A nanobody against a bacterial polymerase nucleotidyl transferase domain-containing protein

The surface this nanobody covers on its target, a bacterial polymerase nucleotidyl transferase domain-containing protein, consists of a helix, the loop that follows it and the edge of a neighboring strand. The helix mixes hydrophobic and charged side chains, while the strand offers backbone groups for hydrogen bonding.

Target sequence: MLTPEERTSLDLIRAELEALLAPRRPRLILFGSKARNEETPDSDTDVAIIVPGLDRTLRQKIIEIIVRIEVERVTPLSTLILDAEEFERLKRRERRLALDIEREGIPL

Starting nanobody: ELQLVESGGGLVQAGGSLTVSCAASGDIKNLFVVGWSRQAPGKERELVAEIINPGEIQYADTVKGRFTISRDNAKNTLYLQMNSLKPEDTAMYYCAAFAFTRGGGFTFHWGQGTQVTVSG

Predicted starting complex, target first:
Amino acid sequence: MLTPEERTSLDLIRAELEALLAPRRPRLILFGSKARNEETPDSDTDVAIIVPGLDRTLRQKIIEIIVRIEVERVTPLSTLILDAEEFERLKRRERRLALDIEREGIPL
Amino acid sequence: ELQLVESGGGLVQAGGSLTVSCAASGDIKNLFVVGWSRQAPGKERELVAEIINPGEIQYADTVKGRFTISRDNAKNTLYLQMNSLKPEDTAMYYCAAFAFTRGGGFTFHWGQGTQVTVSG
């Protein structure tokens, strides 16, 4: 599933995002082949980060945090950042990506 | 697929200089951050330098004034010029890049690294 290195990087990311977003709370969700137990050695580690009240400025700050941590720790992730209301709308409209995250996602 | 290949590492005396290179090939159109990190034996990895599009450069405090990151877009090559080298700079140096993907996401890529050893 996740390696210890990946888990550590995700824990660091969560901690910094929680500090940035307080009192709002992010949701970090593993999805894709690793959530389905179908991974190969070449599989990406797909992570969705669902953020209440996401705007352009906040998105940029989140990207900067993730970039710094991933470069420092060399733990490649495939990251998707979504606004919480947008995620709910995509689920209501039955969009495949949102349904896949909902159906197979593993909360981190 | 994006590939990153480092070269130029080696053994150098303290006070000396060395340039390491990172050649990028494959799906290079969507890169938005490129940089260098390093890992010394028994230490955690640390950021050394990065270029964030459209050209903002950041350095770790431990290398400011001694190291210079640059890129040659015609050759798709990232450089790290290291001057006034110290034994503490001994490490495996890794090239790293971030690329945007469809759907508003991004992925991280890295190379296998090149060893820099500073003696004396």

All structures and changes in binding described here are computed predictions, and none comes from a measurement. Numbering is sequential along each chain and follows no antibody scheme. Residues belong to the binder unless marked as the target's.

At the start, the third binding loop, CDR3, makes most of the contacts. Phe106 pairs its backbone with target Thr79, while Phe98 and Phe108 rest on the helix. Phe32 in CDR1 and framework residues Arg45, Leu47 and Trp110 complete the interface. Each mutant is built on, and compared with, the best design so far, called the template.

1. What Pro54Asp/Phe106Tyr/Thr107His/Phe108Leu produces is weaker predicted binding. In the template, Phe106 lies among target Ile63, Ile66 and Ile81, where a tyrosine hydroxyl may be unwelcome. The mutant cannot be placed reliably on the target, however, so its contacts are unknown.

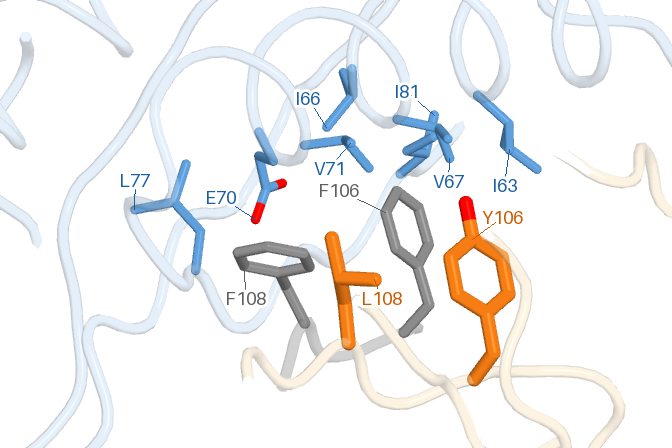
Phe106Tyr/Phe108Leu laid onto the template's pose near target Ile63, Ile66 and Val71, with old side chains gray, new ones orange and target residues blue. Dashes in these pictures mark polar contacts in a single prediction; the description keeps to bonds found in a majority of the models.

2. Where Gly105Phe/Phe106Leu/Phe108Leu is made, predicted affinity climbs sharply, and this mutant becomes the template. Gly105 only grazes the target, whereas Phe105 covers target Phe31, Asp46, Ser78 and Leu80. Leu106 keeps the backbone bond to target Thr79, Leu108 rests on target Glu70, and the binder shifts. Burying a new ring plausibly helps, but the leucines may share the credit.

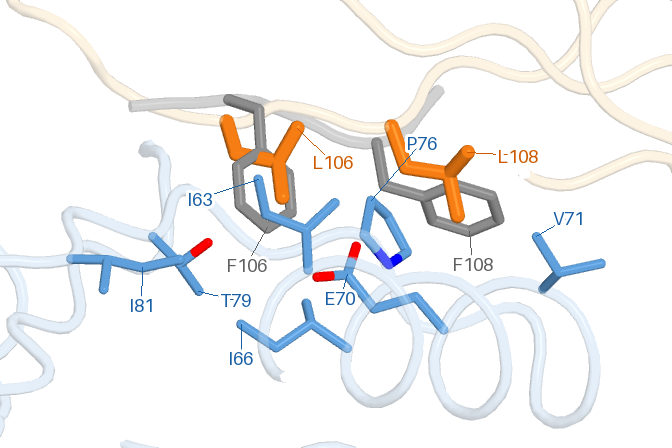
Phe106Leu/Phe108Leu beside target Ile63, Ile66, Glu70 and Thr79.

3. The Gly103Ala/Gly104Asp/Phe105Met mutant, set against the template, is predicted to be a much weaker binder. Met105 reaches everything the phenylalanine does, and positions 103 and 104 remain at the margin, so the contacts explain little. Replacing two glycines may restrict the shapes the loop can adopt.

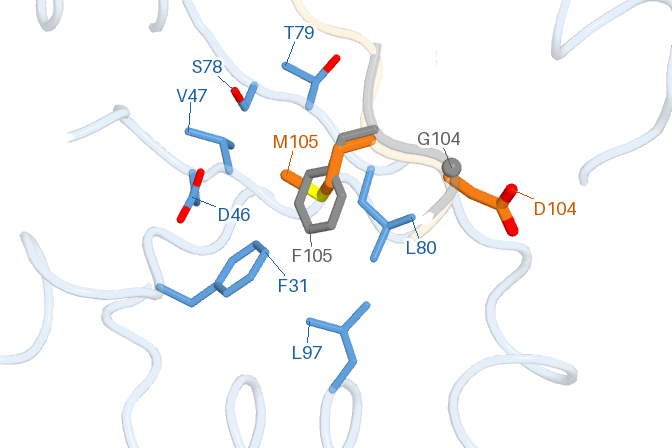
Phe105Met and Gly104Asp near target Phe31, Asp46, Thr79 and Leu80.

4. Mutant Ile52Pro/Phe98Tyr/Gly103Asn shows diminished binding in the model. Tyr98 gains hydrogen bonds to target Glu70 and the backbone of target Val67, but Pro52 in CDR2 gives up the isoleucine's contacts with target Glu64 and Val67. That loss, or proline's constraint on the backbone, may outweigh the new bonds.

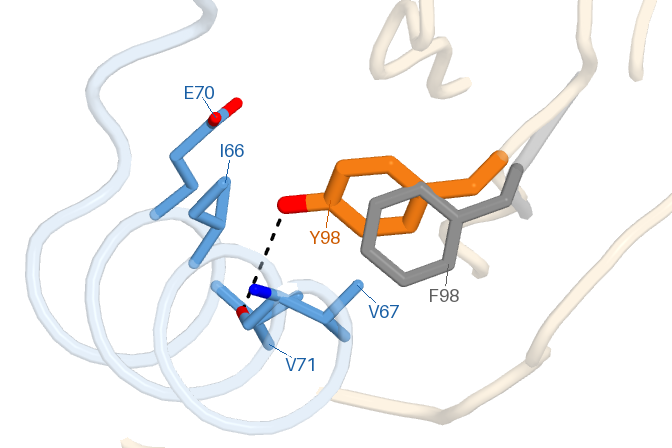
Phe98Tyr beside target Val67, Glu70 and Val71.

5. Phe100Tyr/Phe105Tyr/Leu108Val produces weaker computed binding. Position 100 loosens against target Ile63, position 105 loses target Asp46, and the shorter Val108 trades target Glu70 for Pro76. Several small losses of fit may be adding up.

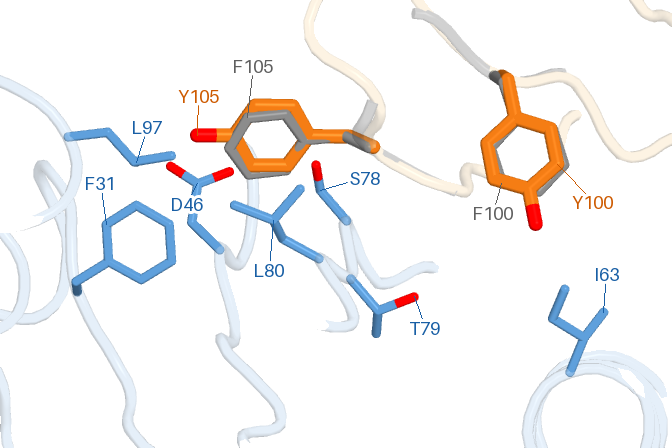
Phe105Tyr and Phe100Tyr with target Phe31, Asp46, Ile63 and Leu80.

6. With Asn53Arg/Phe98Val/Gly103Met, expected affinity slips. Arg53 finds no lasting partner, Val98 keeps the contact with target Val67, and Met103 merely brushes target Leu80, as the glycine does. These contacts offer no clear cause.

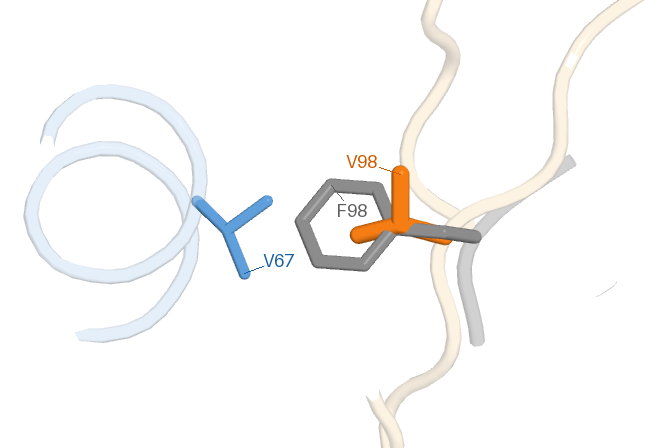
Phe98Val next to target Val67.

7. The Ile52Trp/Phe98Leu/Phe105Leu mutant is modelled as a weaker binder than the template. Trp52 leaves target Val67 and reaches Gln60 and Ile63 on the same helix, while both leucines keep their predecessors' partners. The binder shifts and Leu47 parts from target Glu72, perhaps to accommodate the bulky tryptophan.

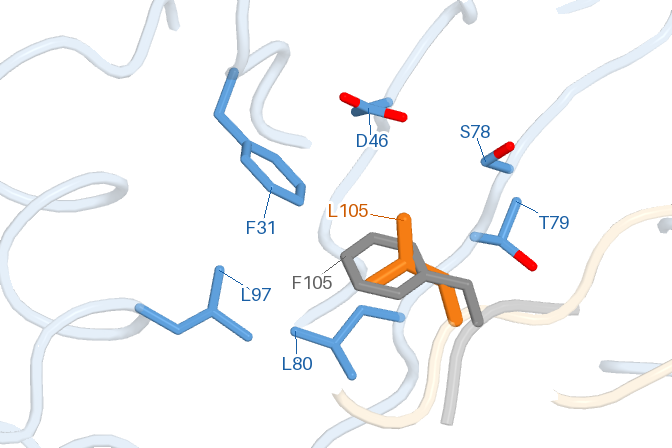
Phe105Leu among target Phe31, Asp46, Ser78 and Leu80.

8. Mutant Phe32Gln/Ile52Phe/Glu56Thr has enhanced predicted binding and becomes the template. Gln32 gains contact with target Ile63, and Phe52 lies against target Glu64. Elsewhere, Val33, Arg45 and Leu47 pick up target Val67, Glu72 and Arg68, respectively, and Glu50 no longer sits close to target Glu72. Broader packing and less repulsion from this acidic helix could explain the gain, although position 56 has no stable contact before or after.

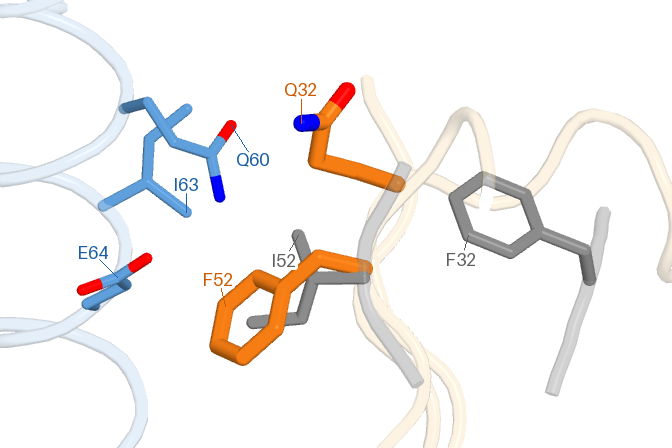
Ile52Phe and Phe32Gln near target Gln60, Ile63 and Glu64, with the old binder laid onto the new pose.

9. What Pro54Asp/Phe98Leu yields is weaker modelled binding. In this template Phe98 spans target Val67, Glu70 and Val71, but leucine reaches only the first. Asp54, like the proline, has no steady partner, so the lost packing may go uncompensated.

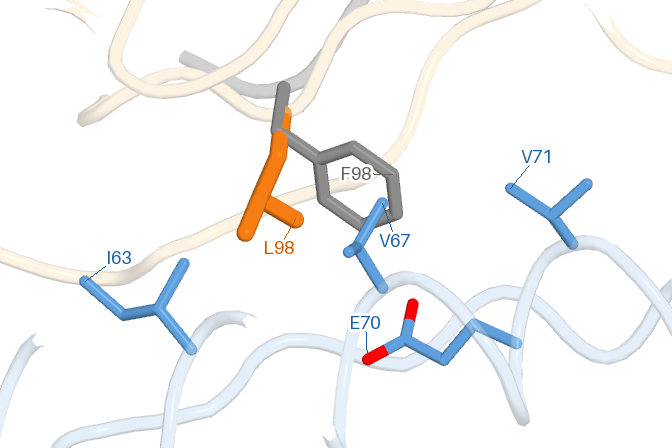
Phe98Leu facing target Val67, Glu70 and Val71.

10. Where Phe98Met/Phe105Arg/Thr107Asn is made, predicted affinity is roughly preserved, and the template stays. Met98 keeps only target Val67. Arg105 still lies against target Phe31 and forms a salt bridge with target Asp46, and both it and Asn107 hydrogen-bond to target Ser78. The polar gains may offset the reduced packing.

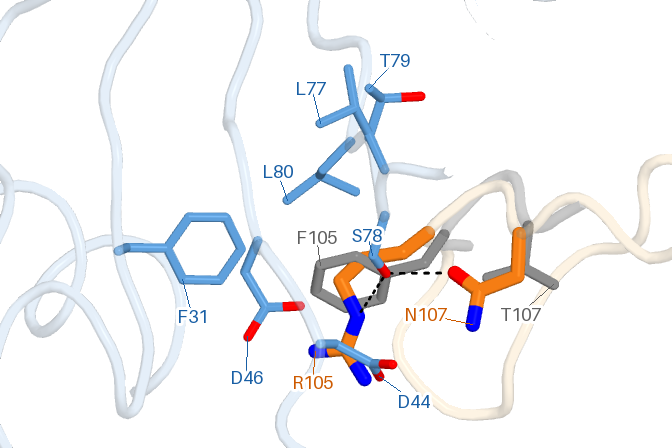
Phe105Arg/Thr107Asn with target Phe31, Asp46 and Ser78.

11. The Gln58Asn/Leu106Tyr/Thr107Asn mutant is expected to bind more weakly than the template. Asn58 loses the glutamine's hydrogen bond to target Glu64, while Tyr106 gains one to target Arg59 and Asn107 one to target Ser78. Contacts at Gln32, Arg45 and Phe98 change too, suggesting that the large ring at 106 may disturb how the binder sits.

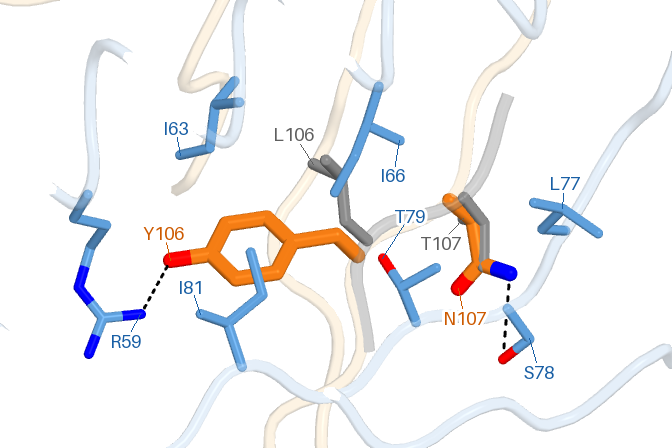
Leu106Tyr/Thr107Asn near target Arg59, Ile63, Ser78 and Ile81.

12. In mutant Val33Thr/Asn53Asp/Phe98Asp/Phe100Glu, computed binding is greatly diminished. Asp98 replaces a well-packed ring with a negative charge close to target Glu70, and position 33 loses most of its hold on target Val67. Glu100 forms a salt bridge with target Arg59, but repulsion and lost hydrophobic contact probably cost more.

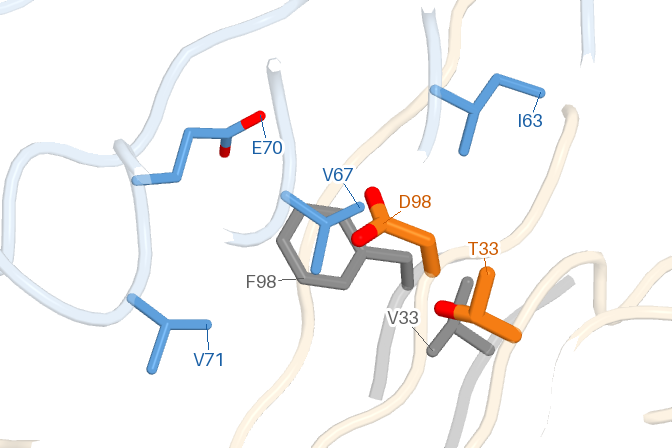
Phe98Asp and Val33Thr beside target Ile63, Val67 and Glu70.

13. Leu31Ile/Thr107His produces tighter predicted binding, and both substitutions enter the template. His107 keeps the threonine's packing against target Ser78 and adds a hydrogen bond to it. Binder position 31 has no stable contact either way, which makes histidine the likelier contributor, though it is not tested alone.

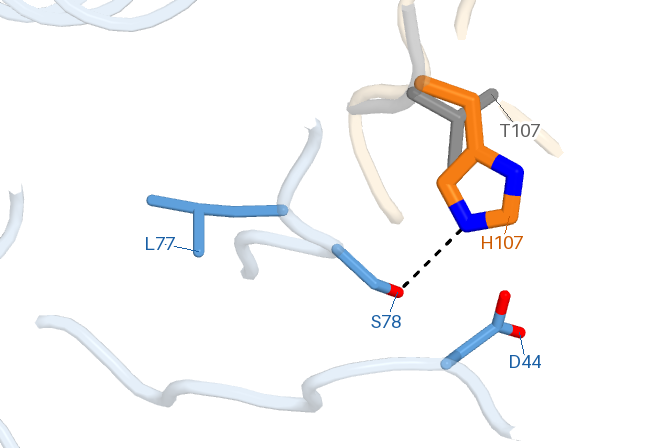
Thr107His with target Asp44, Leu77 and Ser78.

14. With Val34Met/Phe98Leu/Phe105Leu/His107Asn, modelled affinity falls steeply. Leu98 loses target Glu70 and Val71, Leu105 exchanges target Leu80 for Thr79, and Asn107 retains the bond to target Ser78. Shrinking three interface side chains together may be costly, and Met34, which makes no steady target contact, could alter the nanobody's own packing.

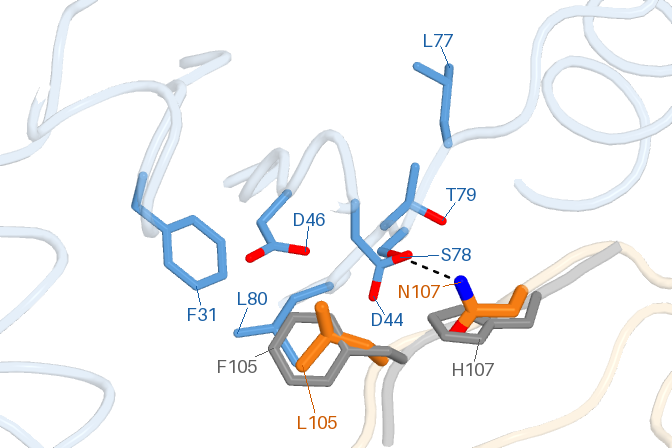
Phe105Leu/His107Asn near target Phe31, Ser78 and Leu80.

15. The Pro54Asp/Gln58Asn/Phe98Leu/Phe100Gln mutant is predicted to be a stronger binder and becomes the template. Gln100 hydrogen-bonds to target Arg59, whereas the phenylalanine only skims target Ile63. Asn58 bonds to target Glu64, which Gln58 hardly reaches in the outgoing template, and Thr56 bonds to target Gln60. Leu98 again keeps only target Val67. Since Pro54Asp/Phe98Leu is unfavorable in mutant 9, the gain probably comes from positions 58 and 100, although the templates differ.

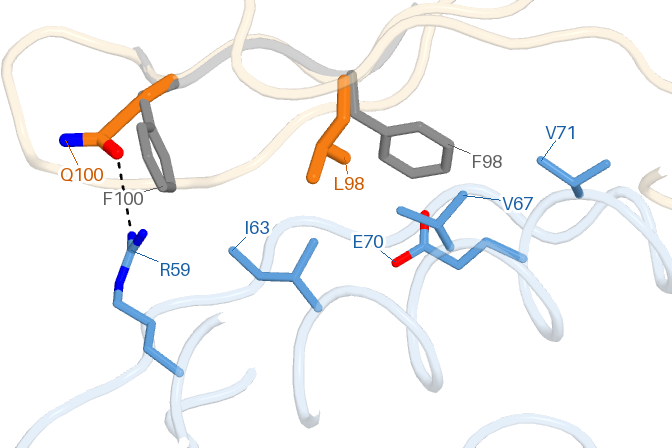
Phe98Leu/Phe100Gln along target Arg59, Ile63 and Val67.

16. Mutant Ala96Asp/Phe105Thr/His107Tyr shows greatly diminished predicted binding. No dependable pose emerges, so only the old contacts offer clues. Aspartate puts a charge where alanine brushes target Val71, and threonine is probably too short to span target Phe31, Asp46, Ser78 and Leu80.

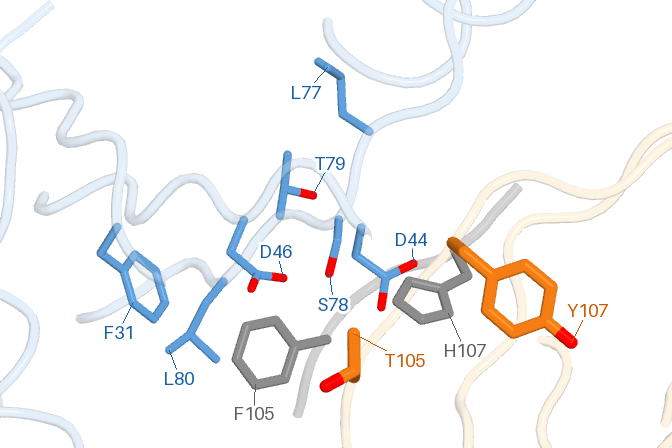
Phe105Thr/His107Tyr laid onto the template's pose near target Phe31, Asp46 and Ser78.

17. What Gln32Tyr/Asn58Lys/Gln100Glu/Leu106Phe produces is much weaker computed binding. Lys58 forms a salt bridge with target Glu64, and Phe106 keeps the leucine's partners. However, the hydrogen bonds from position 100 to target Arg59 and from Thr56 to target Gln60 disappear, as does the contact of Phe52 with target Ile63. A looser hold on this end of the helix is a plausible cause.

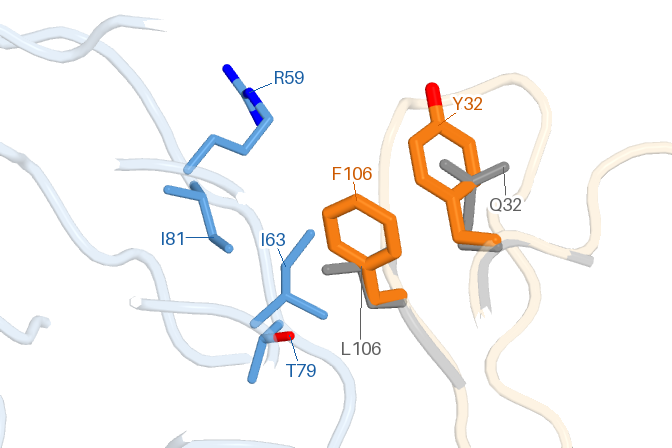
Leu106Phe and Gln32Tyr with target Arg59, Ile63, Thr79 and Ile81.

18. Where Asn58Arg/His107Lys/Leu108Glu is made, expected affinity drops sharply. Arg58 and Lys107 form salt bridges with target Glu64 and Asp44, respectively, but Glu108 brings a like charge near target Glu70 in place of leucine's packing against target Glu70 and Val71. Surface salt bridges often repay little of the cost of shedding water, so the repulsion may dominate.

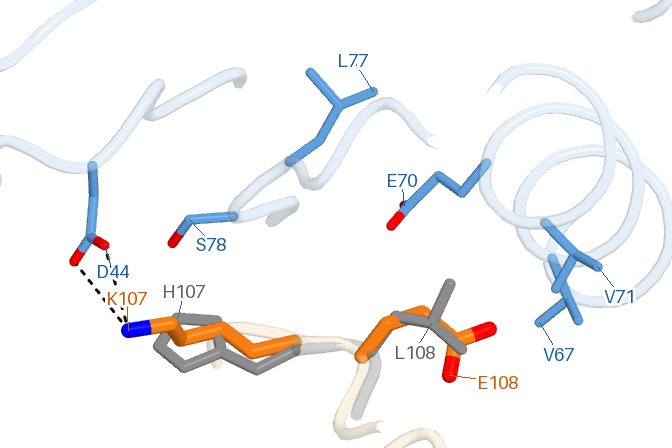
His107Lys/Leu108Glu near target Asp44, Glu70, Val71 and Ser78.

19. The Lys29Ser/Asn30Gly/Phe105Leu mutant is predicted to bind about as well as the template, which is retained. Positions 29 and 30 have no lasting target contact before or after. Leu105 keeps only target Leu80, while Leu98 gains target Ile63. The full reach of the ring at 105 therefore appears dispensable in this setting.

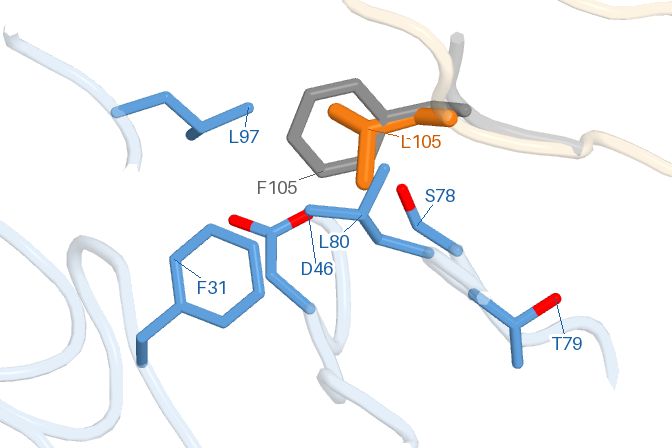
Phe105Leu beside target Phe31, Asp46, Ser78 and Leu80.

The best design overall is mutant 15, which has a confidently modelled interface and is predicted to bind far better than the starting nanobody. It accumulates the substitutions of mutants 2, 8, 13 and 15.

Final nanobody: ELQLVESGGGLVQAGGSLTVSCAASGDIKNIQVVGWSRQAPGKERELVAEIFNDGTINYADTVKGRFTISRDNAKNTLYLQMNSLKPEDTAMYYCAALAQTRGGFLHLHWGQGTQVTVSG

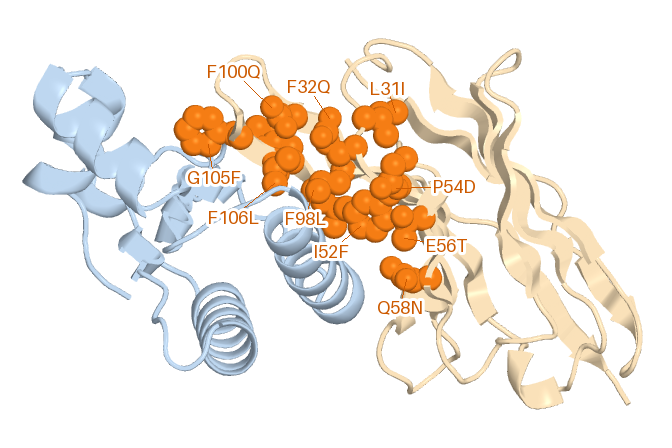
The final complex, with the target pale blue, the binder pale orange and side chains that differ from the start as orange spheres.

Along the target's strand, the predictions favor a CDR3 that pairs its backbone with target Thr79. They prefer leucine to an aromatic residue at 106, although that change is never isolated, and favor histidine at 107 bonding to target Ser78. Position 105 suits a sizeable side chain: phenylalanine is retained, but arginine and leucine each appear in a mutant that matches its template.

Along the helix, the predictions favor hydrophobic side chains at 98 and 108 over target Val67, Glu70 and Val71, with Phe52 farther along and framework Arg45, Leu47 and Trp110 around the helix end and loop. Neutral hydrogen-bonding residues, Gln100, Thr56 and Asn58, suit target Arg59, Gln60 and Glu64.

The predictions disfavor acidic residues at 98 or 108, close to target Glu70. Less certainly, they disfavor acids at 96 or 100, proline or tryptophan at 52, and replacing the glycines at 103 and 104. Every mutant combines substitutions, so these preferences are inferences, but none that gains a salt bridge improves predicted binding.